Student: A tryptophan sits on a strand of this site, near an arginine. The target is a small secreted protein from Colletotrichum.

Target sequence: MKLIASITLAILAPSAVSAYMCNCFNRERPNIQVALQFCEPGSGTTRCWDKATNSQACILNKPITQADCDAHYSPKGDWIASCQHWTGGCPKGMTQM

Starting minibinder: QSIFEVFYELYQEMKSGKKDEDEVSNRVLSYLKIVAEVSGDPDVKEAYEVFKKAGDKKKVIGDVMVVIQELMQKNDPAELDKEVKKAQ

A model of the two together, with the target as the first chain:
């Protein structure tokens, strides 16, 4: 019987590999981490914040690039793009904004 | 409600549509002034002046949010939140 294997394969479907968690961090003060200006709701994104530090992250389908940080945060060049592969909602310890 | 949460709500009101933009802008200015006075932080004072003069306030409010995030990391957030609440 092949029906059980089909369900198992659906569970293994790569929906988990298409997401990223990104922010821009300040070159001089790297604990200053921001995402709000590029992380628009309603575009398949999830905005997360750490209430203890107010650091922010954005879960989205494509990684941001350095150009995204340069375009959304001033001064240009002070904000380093940082992304990691990520699936699911906000990490434990962060709150969805 | 923390200082950052207040600014986040104001940011959402400004970005989301046409709740009276002048009214939202005045609330941002009033709150920024309180935070600047309580904190004594020169970057917050500058953010107040930049926001006040900005022609496109929707563009500038995100930069204000960064200044506030930096303020909260330069200070004890619980203490600063308490002092701002007293000043309201």
């Amino acid at each position: 019987m092949k029906l059980i294997a089909s369900i198992t394969l659906a569970i293994l479907a790569p929906s988990a590999v298409s997401a990223y968690m990104c922010n821009c961090f300040n070159r001089e003060r790297p604990n200053i981490q921001v995402a709000l200006q590029f992380c628009e709701p309603g575009s398949g994104t999830t905005r997360c914040w750490d209430k203890a530090t107010n650091s922010q992250a954005c879960i989205l389908n494509k990684p941001i690039t350095q150009a995204d940080c340069d375009a959304h945060y001033s001064p240009k060049g002070d904000w380093i793009a940082s992304c990691q592969h990520w699936t699911g909602g906000c990490p434990k310890g962060m709150t969805q904004m | 409600q923390s200082i950052f949460e207040v600014f986040y709500e104001l940011y959402q009101e400004m970005k989301s549509g046409k709740k009276d933009e002048d009214e939202v802008s005045n609330r941002v200015l009033s709150y920024l002034k309180i935070v600047a006075e309580v904190s004594g932080d020169p970057d917050v004072k500058e953010a107040y002046e930049v926001f006040k003069k900005a022609g496109d306030k929707k563009k500038v409010i995100g930069d204000v949010m960064v200044v506030i995030q930096e303020l909260m990391q330069k200070n004890d957030p619980a203490e600063l939140d308490k002092e701002v609440k007293k000043a309201q």

Tutor: Every structure and outcome here is computed, and no affinity is measured. Mutated residues belong to the binder, and the partners they touch belong to the target.

Student: The start, our first reference, has no reliable pose to read contacts from. Rate methionine 65 to valine with lysine 74 to isoleucine, both in helix 4: helps, hurts, or neutral?

Tutor: The pair hurts, in the prediction. No dependable pose emerges to explain why.

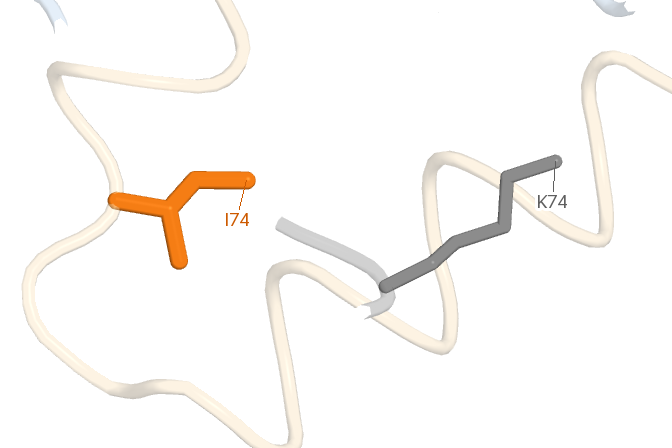
Lysine 74 to isoleucine, with the old binder laid onto the new pose and no target residue in range; close-ups show old side chains gray, new ones orange and target residues blue. Only one of the repeated predictions is pictured each time, with dashes for its possible hydrogen bonds; a bond that most other predictions lack is treated as absent in the text.

Student: Does glutamine 12 to alanine, in helix 1, render the binder less effective?

Tutor: Yes, it is predicted to be less effective. Its placement stays uncertain, and so does the cause.

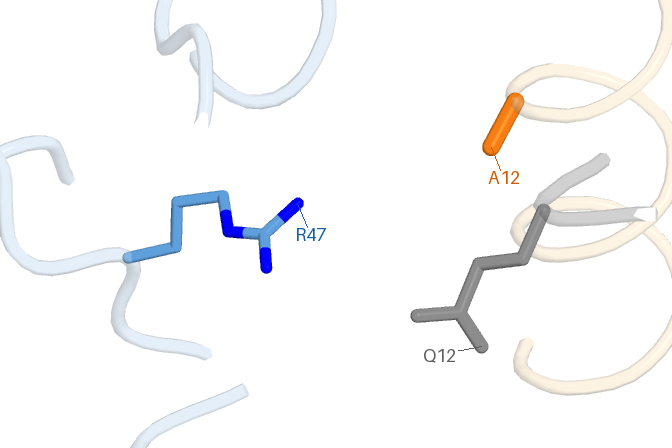
Glutamine 12 to alanine, with target Arg47.

Student: Could aspartate 63 to serine with glutamine 73 to phenylalanine, in helix 4, cost some grip?

Tutor: Yes, the modelled grip loosens, again without trustworthy contacts to interpret.

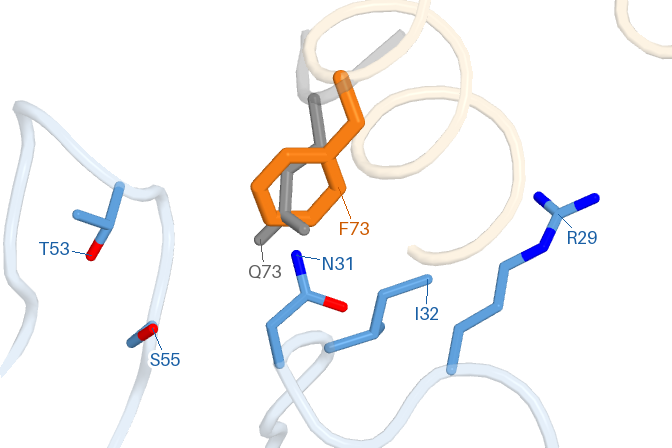
Glutamine 73 to phenylalanine, with target Asn31, Ile32 and Thr53.

Student: If methionine 65 to glutamate and glutamine 69 to valine went into helix 4, would the complex be more or less stable?

Tutor: Far more stable, as computed, and this becomes the reference. In a now credible pose, Glu65 lies against Val34, Leu36 and Tyr73, hydrogen bonding to Tyr73 and the backbone of Ala35 and Leu36. Val69 grazes Ile32, Gln33, Val34, Asn54 and Gln56. A carboxylate can accept bonds from backbone amides, which may anchor the helix, though this trial cannot separate the mutations.

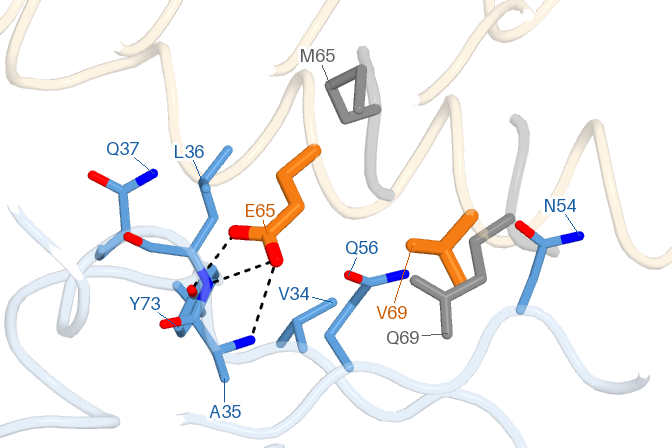
Methionine 65 to glutamate and glutamine 69 to valine, with target Val34, Ala35, Leu36 and Tyr73.

Student: Were the binder to carry glutamate 65 to valine, replacing that hydrogen-bonding side chain, how would it fare?

Tutor: Likely far worse than the reference, with no settled pose. Valine can pack, but its side chain cannot accept those bonds, which probably explains the loss.

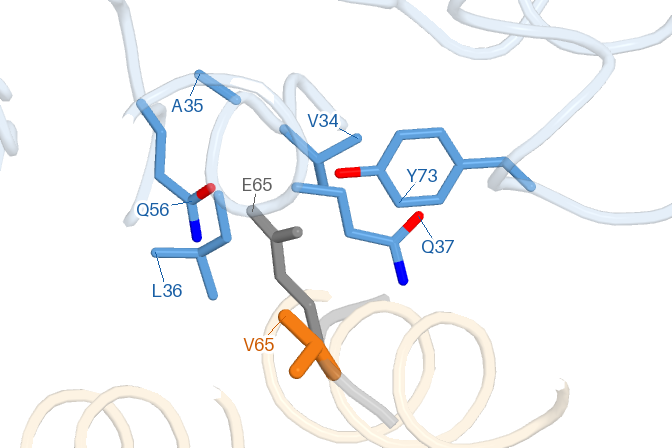
Glutamate 65 to valine, with target Ala35, Leu36 and Tyr73.

Student: In helix 4, Val66 contacts Val34, Tyr73 and Trp79, while Glu70 touches Ile32 and forms a salt bridge with Arg29. Would valine 66 to histidine with glutamate 70 to glutamine make a stronger or weaker binder?

Tutor: Much weaker, by prediction, and the pose becomes uncertain. Histidine may crowd the aromatic patch, and glutamine lacks the bridging charge; either could matter.

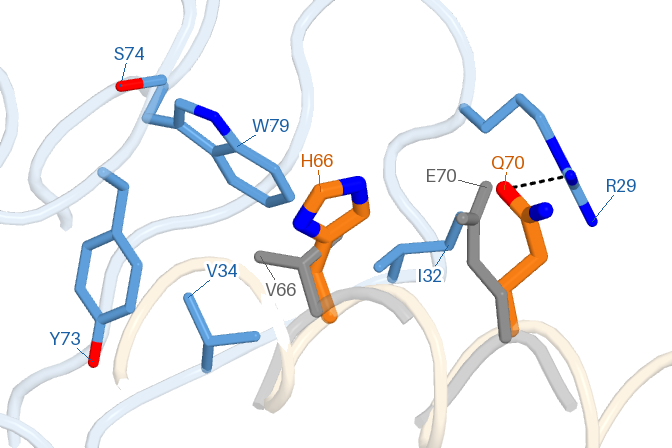
Valine 66 to histidine and glutamate 70 to glutamine, with target Arg29, Tyr73 and Trp79.

Student: Ile61, in helix 4, brushes Gln37, and Glu65 holds the target's backbone. How do you rate isoleucine 61 to valine with glutamate 65 to aspartate?

Tutor: The pair is predicted to hurt. Val61 skims Leu36 and Gln37, while Asp65 touches Leu36, pairs with Arg47 and hydrogen bonds to Gln56. Contacts around binder helix 1 shift too. The shorter acid may be unable to reach glutamate's backbone partners.

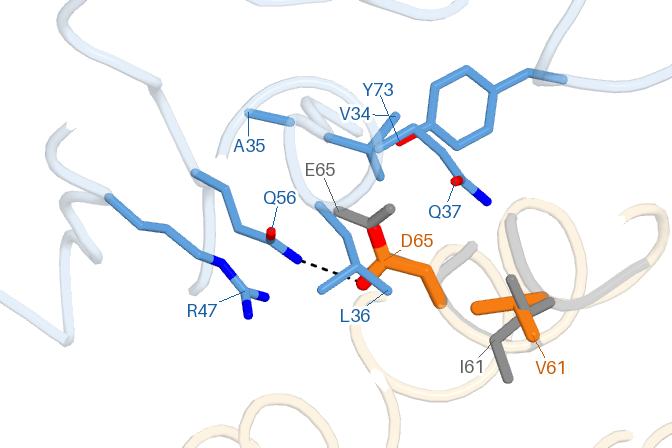
Isoleucine 61 to valine and glutamate 65 to aspartate, with target Leu36, Gln37, Arg47 and Gln56.

Student: Does glutamate 65 to arginine with valine 69 to glutamine, changing the backbone contact and a light touch around Val34, make binding less effective?

Tutor: Yes, far less effective in the model, with no convincing pose. Arginine donates hydrogen bonds where acceptors seem needed, although Gln69 may contribute.

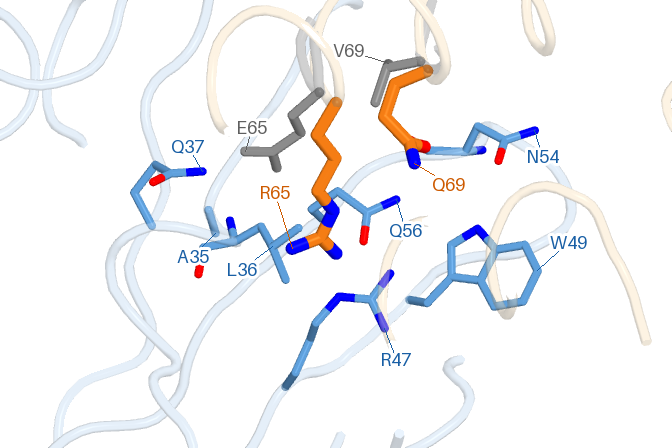
Glutamate 65 to arginine and valine 69 to glutamine, laid onto the earlier pose, with target Leu36, Arg47 and Gln56.

Student: Glu65 also leans on Val34, Leu36 and Tyr73. Could glutamate 65 to phenylalanine cost grip?

Tutor: Yes, the predicted grip loosens sharply, and no clear pose remains. Hydrophobic bulk apparently cannot replace the hydrogen bonds.

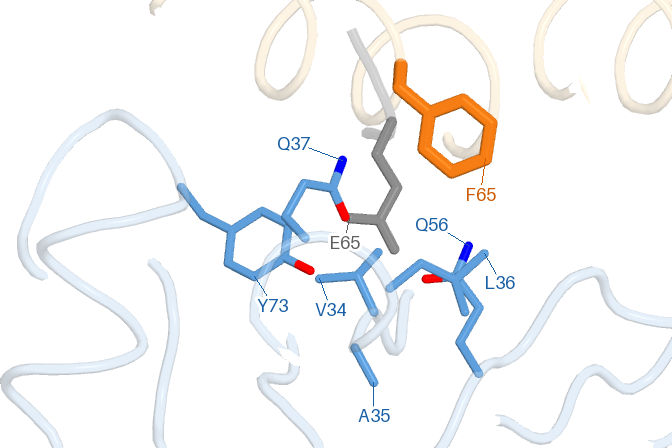
Glutamate 65 to phenylalanine, with target Val34, Leu36 and Tyr73.

Student: Ile61 only grazes Gln37, and Lys74 has no lasting partner. With isoleucine 61 to serine and lysine 74 to aspartate, would the complex be more or less stable?

Tutor: More stable, as modelled, and both enter the reference. Ser61 and binder Glu65 now hydrogen bond to Gln37, Asp74 takes over the Arg29 salt bridge from binder Glu70, and binder Gln73 settles against Ile32 and Thr53. Binder Tyr11 loses a backbone bond to Leu36. Better polar matching at either mutated position could explain the gain.

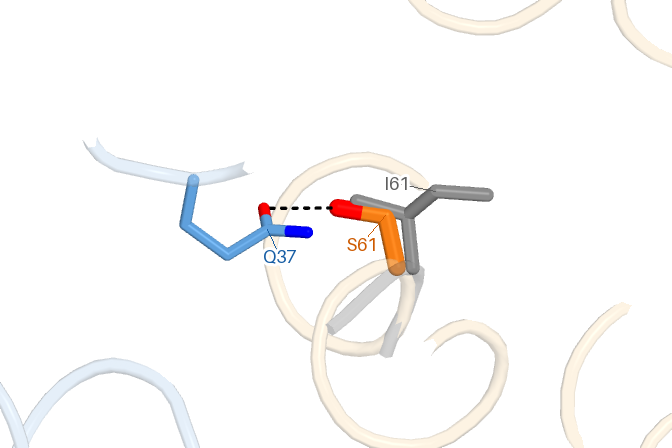
Isoleucine 61 to serine, with target Gln37.

Student: Ser2, in a loop, skims Trp49; Gly62, in helix 4, just reaches Gln37, His72 and Tyr73. How would a binder carrying serine 2 to leucine and glycine 62 to glutamine fare?

Tutor: Likely far worse than the reference, without a reliable pose. Position 62 may lack room for a long side chain, but Leu2 cannot be ruled out.

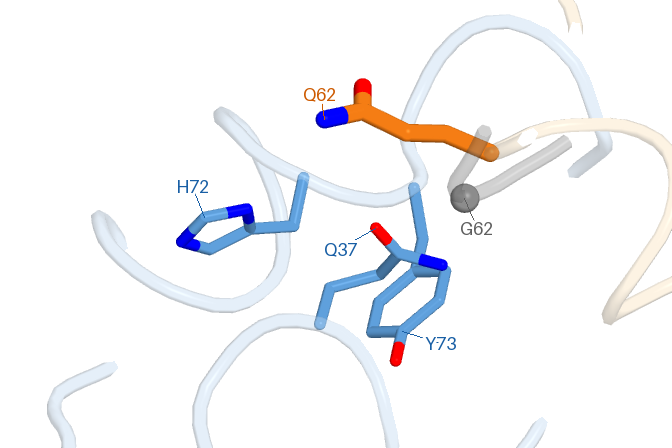
Glycine 62 to glutamine, with target Gln37, His72 and Tyr73.

Student: Tyr8, in helix 1, rests on Leu36, Arg47 and Met97, and Glu65 has its hydrogen-bond network. After tyrosine 8 to phenylalanine and glutamate 65 to arginine, would you call the binder stronger or weaker?

Tutor: Much weaker, as computed, and its placement is unclear. Arg65 is again the likely cause, though it never appears alone.

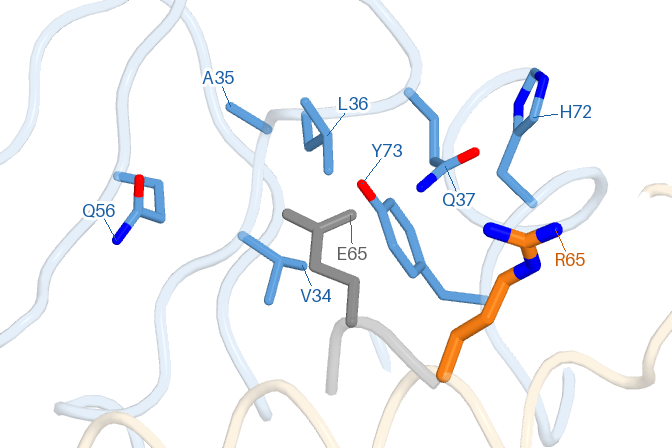
Glutamate 65 to arginine, laid onto the earlier pose, with target Leu36, Gln37 and Tyr73.

Student: Gln12 touches Pro41. Does glutamine 12 to aspartate help, hurt, or come out neutral?

Tutor: About neutral in the prediction, so the reference stands. Asp12 keeps Pro41 and adds a salt bridge with Arg47, perhaps offset by packing lost at binder Phe4, Val66 and Gln73.

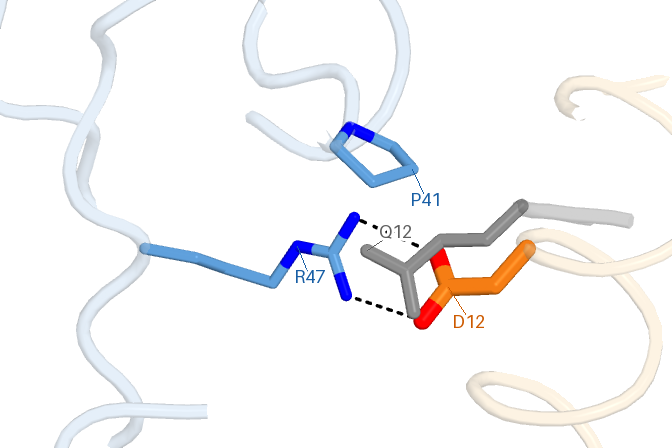
Glutamine 12 to aspartate, with target Pro41 and Arg47.

Student: Phe4, in helix 1, lies against Arg47, Trp49 and Gln56. Does phenylalanine 4 to lysine render the binder less effective?

Tutor: Yes, it is expected to be less effective. Lys4 retains Trp49 and Gln56, while binder Val66 and Gln73 lose contacts. A positive charge near Arg47 may be unwelcome.

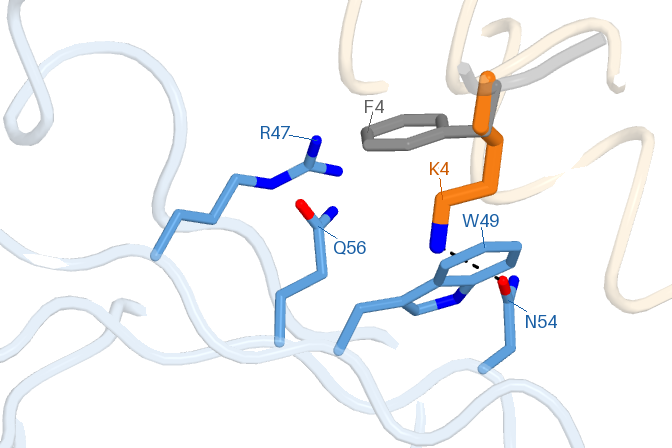
Phenylalanine 4 to lysine, with target Arg47, Trp49 and Gln56.

Student: In helix 1, Tyr11 contacts Leu36 and hydrogen bonds to Gln37, while Gln12 meets Pro41. Could tyrosine 11 to histidine with glutamine 12 to aspartate cost grip?

Tutor: No, the predicted grip tightens, and both are kept. His11 touches only Leu36, and Asp12 again bridges to Arg47. Since Asp12 alone is neutral, His11 seems to make the difference, at least in this pairing, though its contacts do not show why.

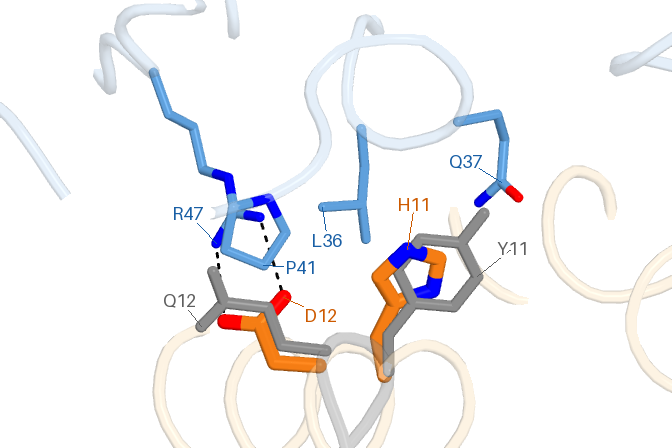
Tyrosine 11 to histidine and glutamine 12 to aspartate, with target Leu36, Gln37, Pro41 and Arg47.

Student: Tyr8 now contacts Leu36, Arg47 and Met97 and hydrogen bonds to Gln56. If tyrosine 8 to methionine went in, would the complex be more or less stable?

Tutor: More stable, by prediction, making this the reference. Met8 keeps just Arg47 and Met97. Contacts alone do not explain the gain; a flexible chain may simply fit more easily.

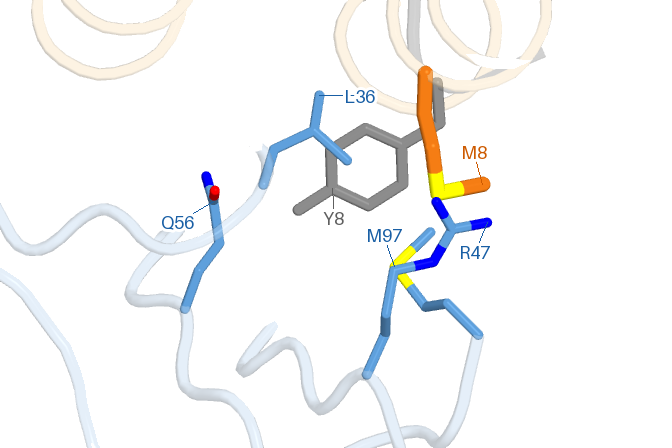
Tyrosine 8 to methionine, with target Leu36, Arg47, Gln56 and Met97.

Student: Phe4 now meets Trp49, Gln56 and Met97, and Met72, in helix 4, touches Asn54. How would phenylalanine 4 to methionine with methionine 72 to leucine fare?

Tutor: Likely on par with the reference, so neither is kept. Met4 retains Trp49, Leu72 retains Asn54, and binder Met8 gains Trp49, possibly compensating for the missing ring.

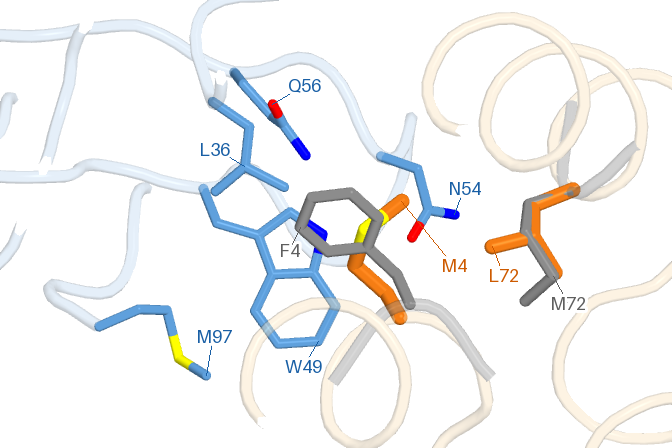
Phenylalanine 4 to methionine and methionine 72 to leucine, with target Trp49, Asn54 and Met97.

Student: Which design is best overall?

Tutor: The one with Met8, His11, Asp12, Ser61, Glu65, Val69 and Asp74. It is predicted to be far better than the start, with a confident interface.

Final sequence: QSIFEVFMELHDEMKSGKKDEDEVSNRVLSYLKIVAEVSGDPDVKEAYEVFKKAGDKKKVSGDVEVVIVELMQDNDPAELDKEVKKAQ

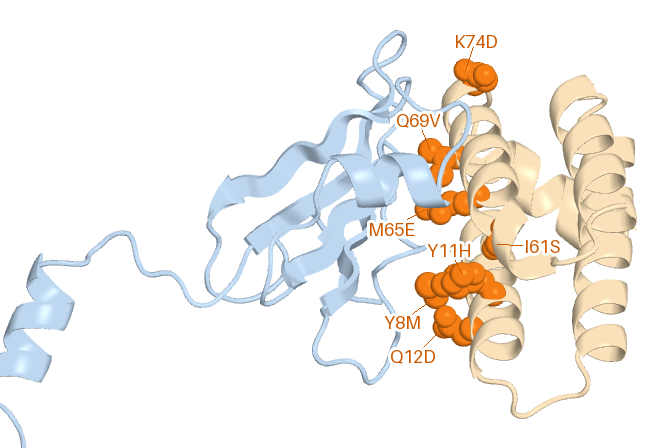
The final complex, with the target pale blue, the binder pale orange and side chains changed from the start as orange spheres.

Student: What does this target want from a binder?

Tutor: The predictions chiefly favor glutamate at binder position 65, reaching the target's Ala35 and Leu36 backbone, Gln37 and Tyr73. Along helix 4, they favor a small polar residue at 61, compact hydrophobic ones at 66 and 69, and an acid at 74 facing Arg29, although that evidence comes from paired mutations.

On binder helix 1, they favor a hydrophobic residue at 4 against Trp49, methionine at 8 against Arg47 and Met97, and histidine at 11 together with aspartate at 12. They disfavor replacing Glu65, putting lysine at 4 and, less certainly, adding bulk at 62 or 66.